# A minibinder against a bacterial toxin

The target is a bacterial toxin.

Target sequence: MTKKCNYSFSAEKNYKLISERKVSFEEIISVIESNCLLDIIEHPNPNKYSEQKMYIVKFNEYAYLVPFISEVDRAVFLKTIIPRHKATQKYLKIGKSNEK

Starting minibinder: SLLARVFRAFFARNRPGFSVTPEPDGGAVVRPRSDPDLAFRYSRREVRRFVRLILADPGPSPALKRLAAEALAEDDDDQ

Structure prediction before any mutation:
């Protein structure tokens, strides 16, 4: 059905996300594995971050940017999880307006 | 193990949508309650790293930090 990736992340970053932002990499990966990804975009500054892409993920009625690096053999390293008001307005309101 | 118990106390309390099952080797398995077919396995080493972060962070309660220190001391004795 969908390709399976081997996701990895920093335990230190995950601890900080759980403590400070009430979100975990496990929650984000669960959304991606359920095929509930909103988008995959290139980094907005490709000259500085040419190898970095971002998942756009819906979680708890909010949109998050999830920068990641693709590694060899379907390995994907997730860098952080960023709540973004502009992305929530753009992707969730557009998605509710009769996208299909 | 006491490491896995401290890990569970922090993780499940902060993310109650997950269950945490300690394993005999000192690791743990984290599962979302909404989709228990998903499992995120933490090795003993990964659990230990997480517990060290609890101890270093000023935010967690003094009681939890005391348990984290005890768990790390016990783990050092087992090494």
């Amino acid at each position: 059905m969908t390709k399976k990736c081997n996701y990895s992340f920093s335990a230190e970053k995950n601890y900080k996300l759980i403590s400070e932002r009430k979100v975990s990499f496990e929650e984000i990966i669960s959304v991606i594995e359920s095929n509930c990804l909103l988008d995959i975009i290139e980094h907005p500054n490709p000259n500085k971050y040419s190898e970095q892409k971002m998942y756009i993920v819906k979680f708890n009625e909010y949109a998050y940017l999830v920068p990641f690096i693709s590694e060899v053999d379907r390995a994907v390293f997730l860098k952080t999880i960023i709540p973004r008001h502009k992305a929530t307005q753009k992707y969730l309101k557009i998605g509710k307006s009769n996208e299909k | 193990s006491l490491l896995a118990r401290v890990f569970r106390a922090f993780f499940a309390r902060n993310r109650p949508g997950f269950s945490v099952t300690p394993e005999p080797d000192g690791g743990a398995v984290v599962r979302p309650r909404s989709d228990p077919d998903l499992a995120f396995r933490y090795s003993r080493r990964e659990v230990r790293r997480f517990v060290r972060l609890i101890l270093a962070d000023p935010g967690p309660s003094p009681a939890l930090k005391r348990l984290a220190a005890e768990a790390l001391a016990e783990d050092d004795d087992d090494q």

All structures and outcomes described here are computed predictions, and none has been measured in the laboratory.

## The aromatic side chains

The first candidate puts histidine in place of Phe10, which reaches from the binder's first helix to the target's Tyr15 and Ile18. It ranks worse than the starting design. Histidine keeps the contact with Tyr15 but loses Ile18, probably because its smaller, more polar ring is a poorer partner for a hydrocarbon side chain.

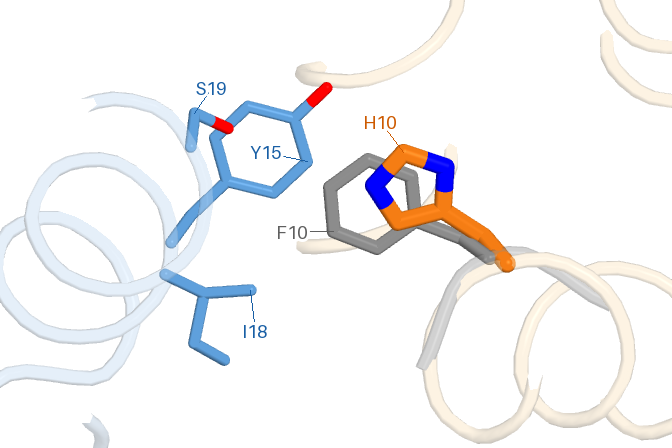
Histidine replaces binder Phe10 near target Tyr15, Ile18 and Ser19, with the old side chain gray, the new one orange and the target's residues blue. Here and below, any dashes link polar atoms that lie close in one sampled model; some don't hold up in repeat predictions, and the text doesn't count them.

On the binder's second helix, Phe50 also leans against the target's Tyr15. With leucine in its place, the ranking hardly moves, and the starting design stays. Leucine touches the target's Ala11 as well as Tyr15, which suggests that a nonpolar side chain can serve here without being aromatic.

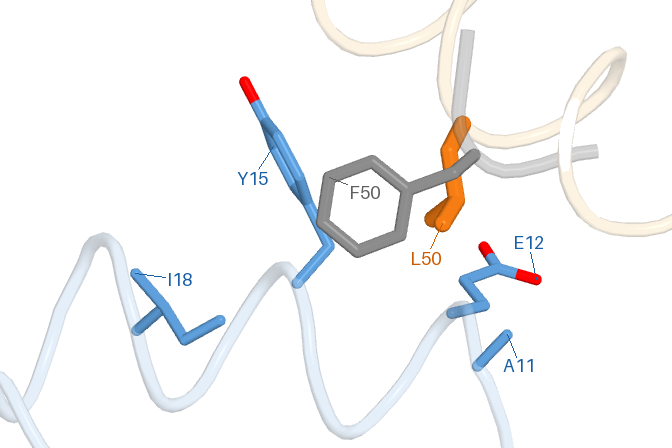
Leucine replaces binder Phe50 beside target Ala11, Glu12, Tyr15 and Ile18.

Next comes tyrosine in place of Phe40, a residue on the binder's third strand that rests on the target's Glu26 and Ile29. This candidate ranks far worse, and the complex can no longer be modelled reliably. The added hydroxyl may lack room or a hydrogen-bonding partner, but there are no dependable contacts to test that idea against.

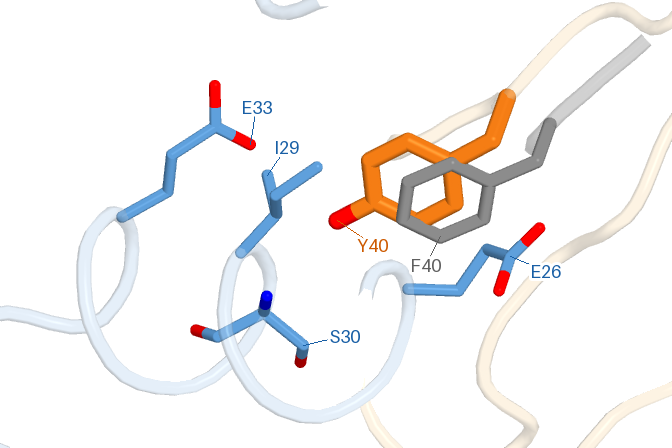
Tyrosine replaces binder Phe40, shown with target Glu26, Ile29, Ser30 and Glu33.

## Around the target's Tyr15 and Ile18

Binder Arg15, in the loop after the first helix, touches the target's Ile18 and Lys22, hydrogen-bonds to the Lys22 backbone and forms a salt bridge with Glu27. Leucine in place of Arg15 ranks better and gives a new best design so far. The leucine settles against the target's Ile18, Ser24 and Glu27, while binder Phe11 loses its contacts with Ile18 and Glu26. Exposed polar bonds compete with water, so a compact nonpolar side chain covering this patch may be worth more than the bonds it displaces.

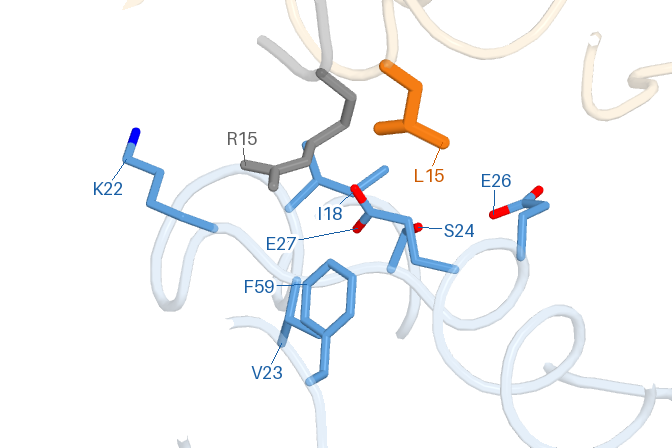
Leucine replaces binder Arg15 among target residues including Ile18, Lys22, Ser24 and Glu27.

With Leu15 carried forward, the next candidate has methionine in place of Phe50, the ring next to the target's Tyr15. The ranking improves, and Met50 joins the best design so far. Methionine meets the target's Ala11 and Tyr15. Its flexibility may help it fit, though leucine reached the same residues without a gain, so the contacts alone do not explain the result.

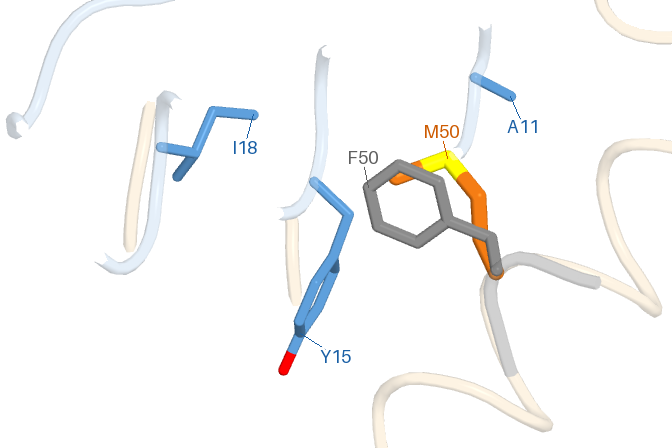
Methionine replaces binder Phe50 near target Ala11, Tyr15 and Ile18.

Serine in place of binder Phe10 changes the side chain that spans the target's Tyr15 and Ile18. Against the best design so far, it ranks far worse. Serine only grazes Tyr15, and although binder Phe11 regains the target's Glu26, binder Leu15 loses a contact there. Taken with the histidine result, this suggests that position 10 needs a large nonpolar surface.

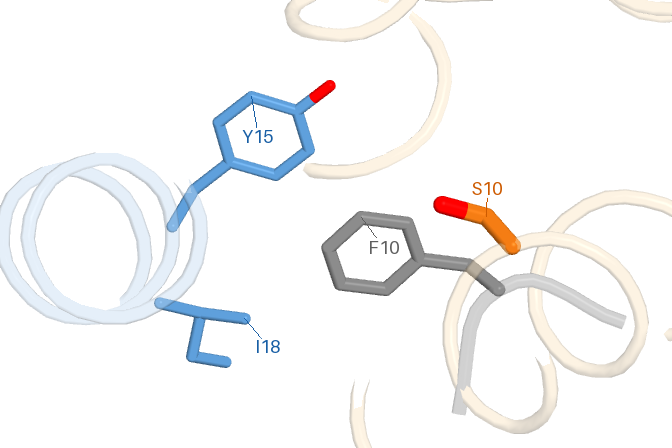
Serine replaces binder Phe10 opposite target Tyr15 and Ile18.

Ile54, on the binder's second helix, is another neighbour of the target's Tyr15. A candidate with methionine in its place ranks about the same and is not kept. Methionine preserves the contact, so either hydrophobic side chain seems adequate.

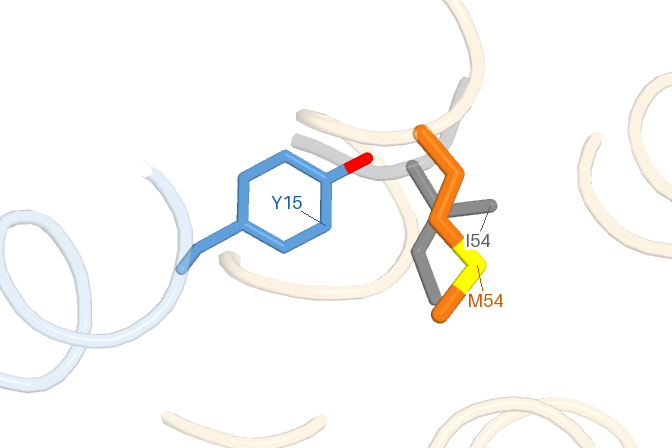
Methionine replaces binder Ile54 next to target Tyr15.

## Across both target helices

Four binder substitutions now come together: isoleucine in place of Phe10, methionine in place of Phe18, tyrosine in place of Leu38 and serine in place of Leu53. On the target, Phe10 touches Tyr15 and Ile18, Phe18 touches Glu26 and Glu27, Leu38 touches Ser30 and Glu33, and Leu53 touches Glu12 and Tyr15. The combination ranks worse than the best design so far.

Met18 and Tyr38 keep their predecessors' partners, but Ile10 loses the target's Ile18 and Ser53 loses its Glu12. Binder Leu15 also slips off Ser24 and Glu26, while binder Phe11 gains Ile18 and binder Asn14 hydrogen-bonds to Lys22. The loss at position 10 echoes the earlier candidates, but no single substitution can be blamed.

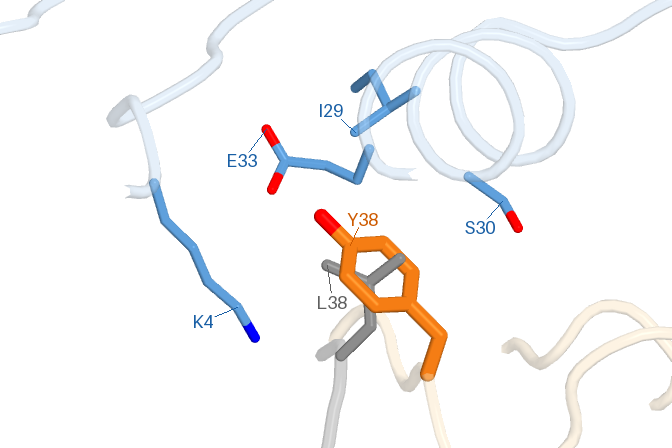
Tyrosine replaces binder Leu38 near target Lys4, Ile29, Ser30 and Glu33.

Another candidate combines phenylalanine in place of Leu15, glycine in place of Leu38, isoleucine in place of Met50 and tryptophan in place of Ile54. Binder Leu15 covers the target's Ile18, Ser24, Glu26 and Glu27, Leu38 meets its Ser30 and Glu33, Met50 touches its Ala11, and both Met50 and Ile54 border its Tyr15. This one ranks far worse, with no trustworthy placement of the binder. Crowding by the new rings or a loop loosened by glycine could be responsible, but the effects cannot be separated.

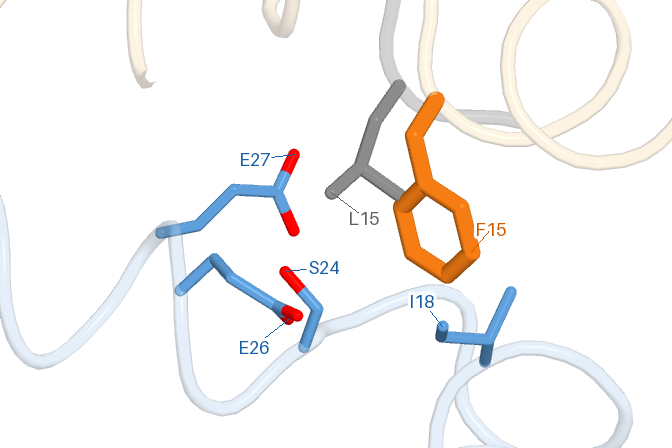
Phenylalanine replaces binder Leu15, with the variant laid onto the earlier design's pose beside target Ile18, Ser24, Glu26 and Glu27.

## The face around the target's Glu26

Binder Phe11 only brushes the target's Glu26 in the best design so far. Tyrosine in place of Phe11 leaves the ranking essentially unchanged and is not carried forward. The tyrosine does lie against Glu26 and hydrogen-bond to it, but that bond may do little more than repay the cost of stripping water from both groups.

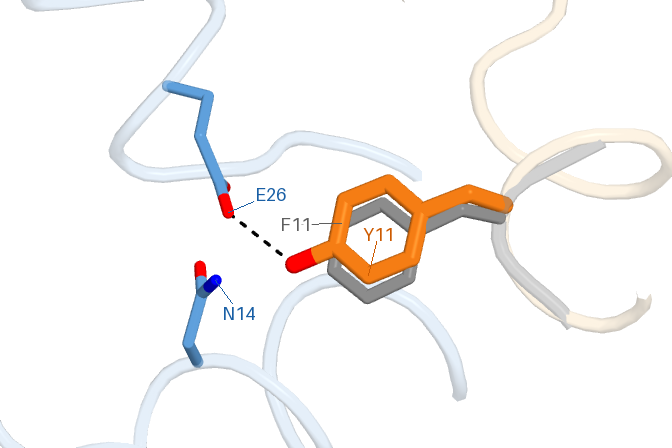
Tyrosine replaces binder Phe11 near target Asn14 and Glu26.

Then comes serine in place of Leu15, the binder's contact with the target's Ile18, Ser24, Glu26 and Glu27. The candidate ranks far worse. Serine makes only glancing contact with Ser24 and Glu27. Binder Phe10, Phe11 and Asn14 pick up the target's Ser19, Ile18 and Lys22, respectively, but apparently cannot compensate. The advantage of leucine over arginine therefore probably comes from filling this space, beyond simply removing a charge.

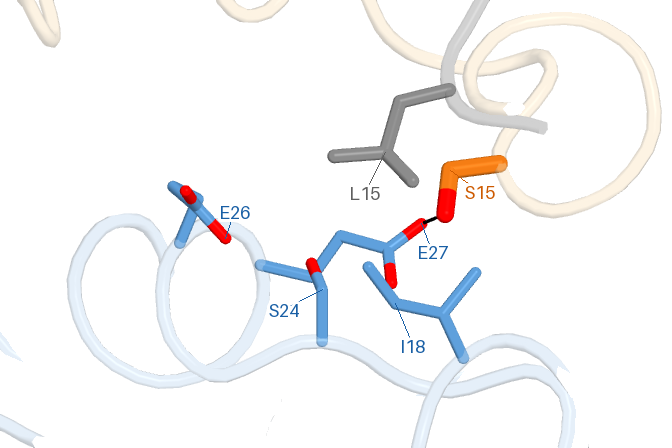
Serine replaces binder Leu15, shown with target Ile18, Ser24, Glu26 and Glu27.

The next candidate carries valine in place of Phe11, leucine in place of Phe40, glutamine in place of Leu53 and leucine in place of Ile54. Beforehand, Phe11 skims the target's Glu26, Phe40 reaches its Phe9, Glu26 and Ile29, Leu53 touches its Glu12 and Tyr15, and Ile54 touches its Tyr15. Together these substitutions rank far worse than the best design so far.

The binder shifts on the target. Val11 has no lasting partner, Leu40 keeps only Glu26 and Leu54 scarcely reaches Tyr15, although Gln53 stays on Tyr15 and hydrogen-bonds to the Ala11 backbone. Binder Phe10 and Leu15 both lose the target's Ile18, and Leu15 also loses Ser24. The widespread loss of nonpolar contact is a likely cause, without pointing to any one substitution.

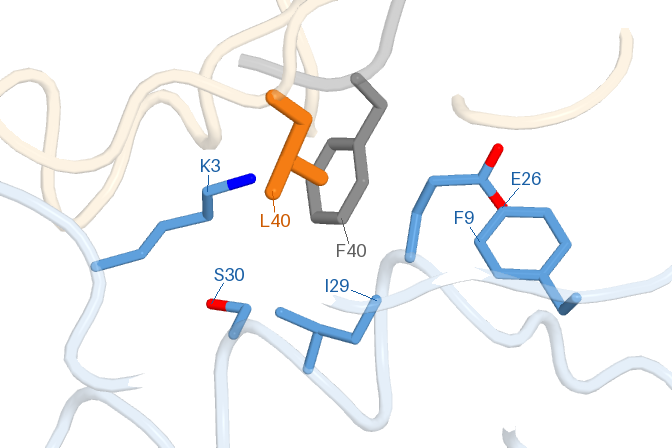
Leucine replaces binder Phe40 among target Lys3, Phe9, Glu26, Ile29 and Ser30.

## The binder's helices and adjoining loops

Phenylalanine in place of Leu15 appears again, now with leucine in place of Arg49, aspartate in place of Leu53 and methionine in place of Ile54. Binder Leu15 occupies the patch between the target's Ile18 and Glu27, Arg49 forms a salt bridge with its Glu12, Leu53 touches Glu12 and Tyr15, and Ile54 touches Tyr15. The result ranks far worse, and the prediction gives no dependable complex.

Removing a positive charge and adding a negative one beside the target's Glu12 could be repulsive. Both candidates containing Phe15 also lack a reliable structure, which makes that ring suspect, although it is never tested alone.

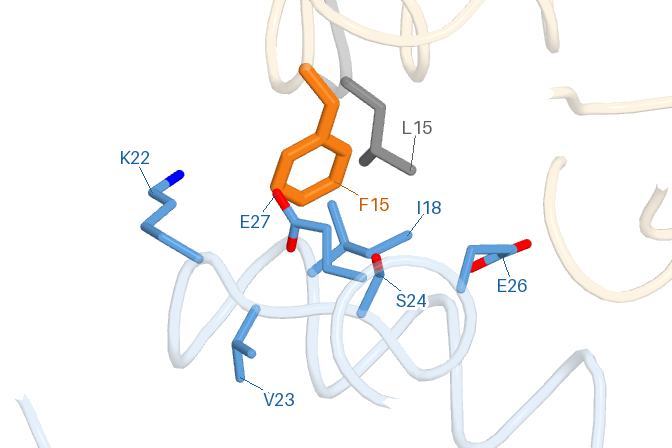
Phenylalanine replaces binder Leu15 near target residues including Ile18, Ser24, Glu26 and Glu27.

Glutamine in place of Met50 puts a polar side chain of similar length where the binder meets the target's Ala11 and Tyr15. It ranks worse. Both contacts become faint, consistent with an amide that prefers water to a surface where phenylalanine, leucine and methionine all sit comfortably.

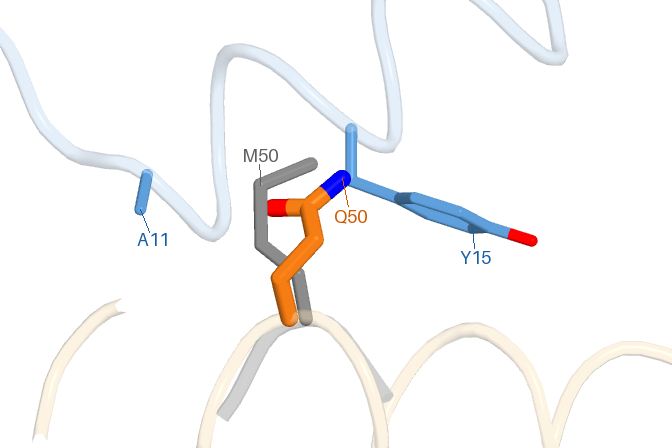
Glutamine replaces binder Met50 beside target Ala11 and Tyr15.

Leu67, on the binder's third helix, makes no consistent contact with the target. Alanine in its place ranks about level with the best design so far and is not kept. Alanine also stays clear of the target, which probably explains the indifference, even though binder Leu15 loses its contact with the target's Glu27.

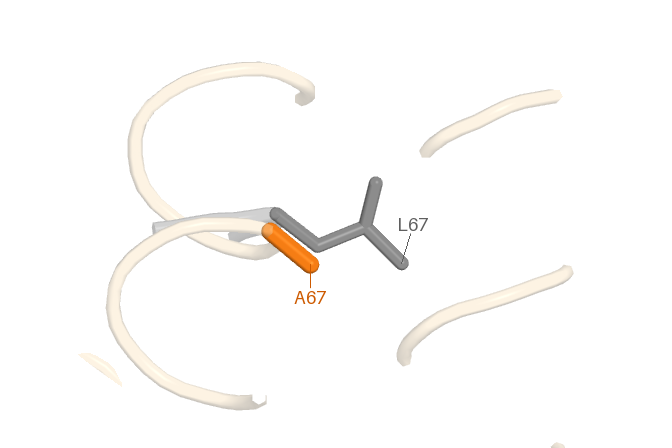
Alanine replaces binder Leu67, with no target residue close enough to be drawn.

Another candidate has phenylalanine in place of Met50, alanine in place of Leu53, methionine in place of Ile54 and alanine in place of Asp77. The outgoing residues at 50, 53 and 54 all touch the target's Tyr15, with Met50 also on its Ala11 and Leu53 on its Glu12, while Asp77 has no regular partner. The set ranks better and becomes the best design so far.

The restored Phe50 now reaches the target's Ala11, Tyr15 and Ile18. Ala53 keeps Glu12 and Tyr15, Met54 keeps Tyr15, and Ala77 stays off the interface. The target's Glu26 gains contact with binder Phe11 and loses it with Leu15. Perhaps the smaller residue at 53 lets the ring at 50 settle closer, which would explain why methionine does better only in the earlier setting. The gain, however, belongs to the substitutions as a group.

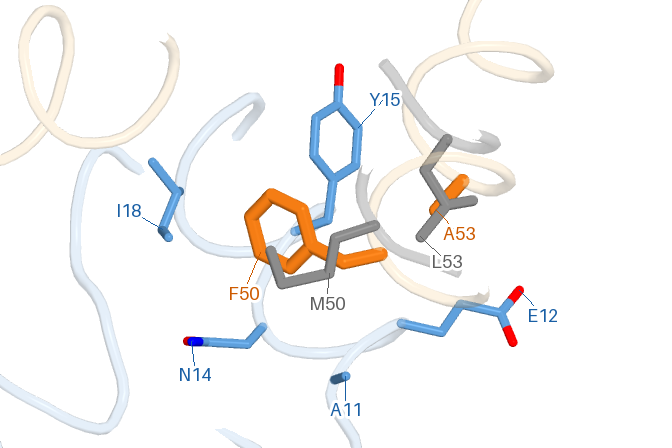
Phenylalanine replaces binder Met50 and alanine replaces Leu53, near target Ala11, Glu12, Asn14, Tyr15 and Ile18.

Serine in place of Asp37 alters a binder loop residue with no persistent target contact. The ranking stays about the same, and the substitution is dropped. Serine finds no partner either, so the charge here seems to matter little.

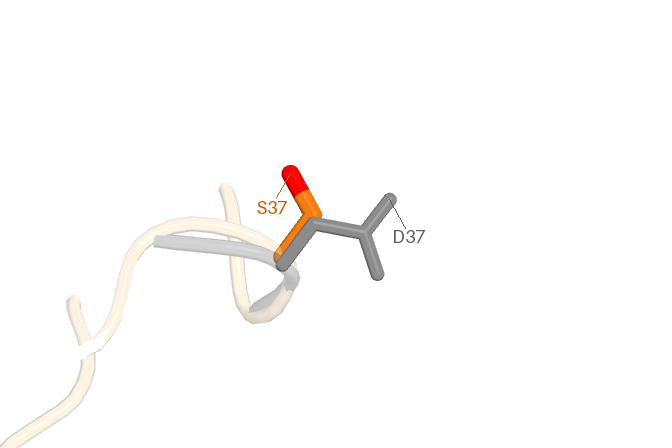
Serine replaces binder Asp37, with no target residue near enough to be shown.

## What the target wants from a binder

The best design overall differs from the start at Leu15, Ala53, Met54 and Ala77, with position 50 back to phenylalanine. It ranks far better than the starting design, and its interface is predicted with confidence.

Final sequence: SLLARVFRAFFARNLPGFSVTPEPDGGAVVRPRSDPDLAFRYSRREVRRFVRAMLADPGPSPALKRLAAEALAEDDADQ

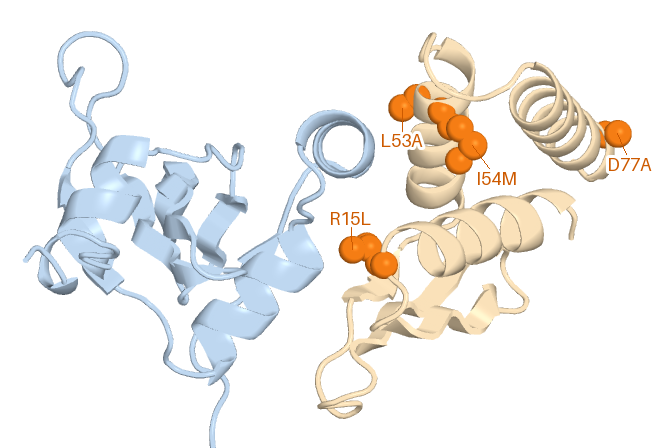
The whole final complex, with the target pale blue, the binder pale orange and the side chains that differ from the start as orange spheres.

The predictions favor a nonpolar enclosure around the target's Tyr15 and Ile18. On the binder, that means a large hydrophobic ring at position 10, phenylalanine or methionine at 50 depending on its neighbours, and isoleucine or methionine at 54. Alanine suffices at 53 alongside Phe50 and Met54. Position 15 does best with a medium-sized nonpolar side chain, leucine, lying across the target's Ile18, Ser24 and Glu27.

Along the target helix bearing Glu26, the favored design keeps binder Phe40 against Glu26 and Ile29, flanked by binder Phe18 and Leu38. Binder Tyr42 hydrogen-bonds to the target's Asn14 and Glu26, and binder Asp57 to its Tyr15, though neither is varied, so their importance is untested.

The predictions disfavor small or polar side chains at binder positions 10 and 15, glutamine at 50 and tyrosine at 40. With less certainty, they also argue against a bulky ring at 15 and added negative charge near the target's Glu12. An extra hydrogen bond from binder position 11 brings no clear predicted benefit, and neither do the lone substitutions away from the interface.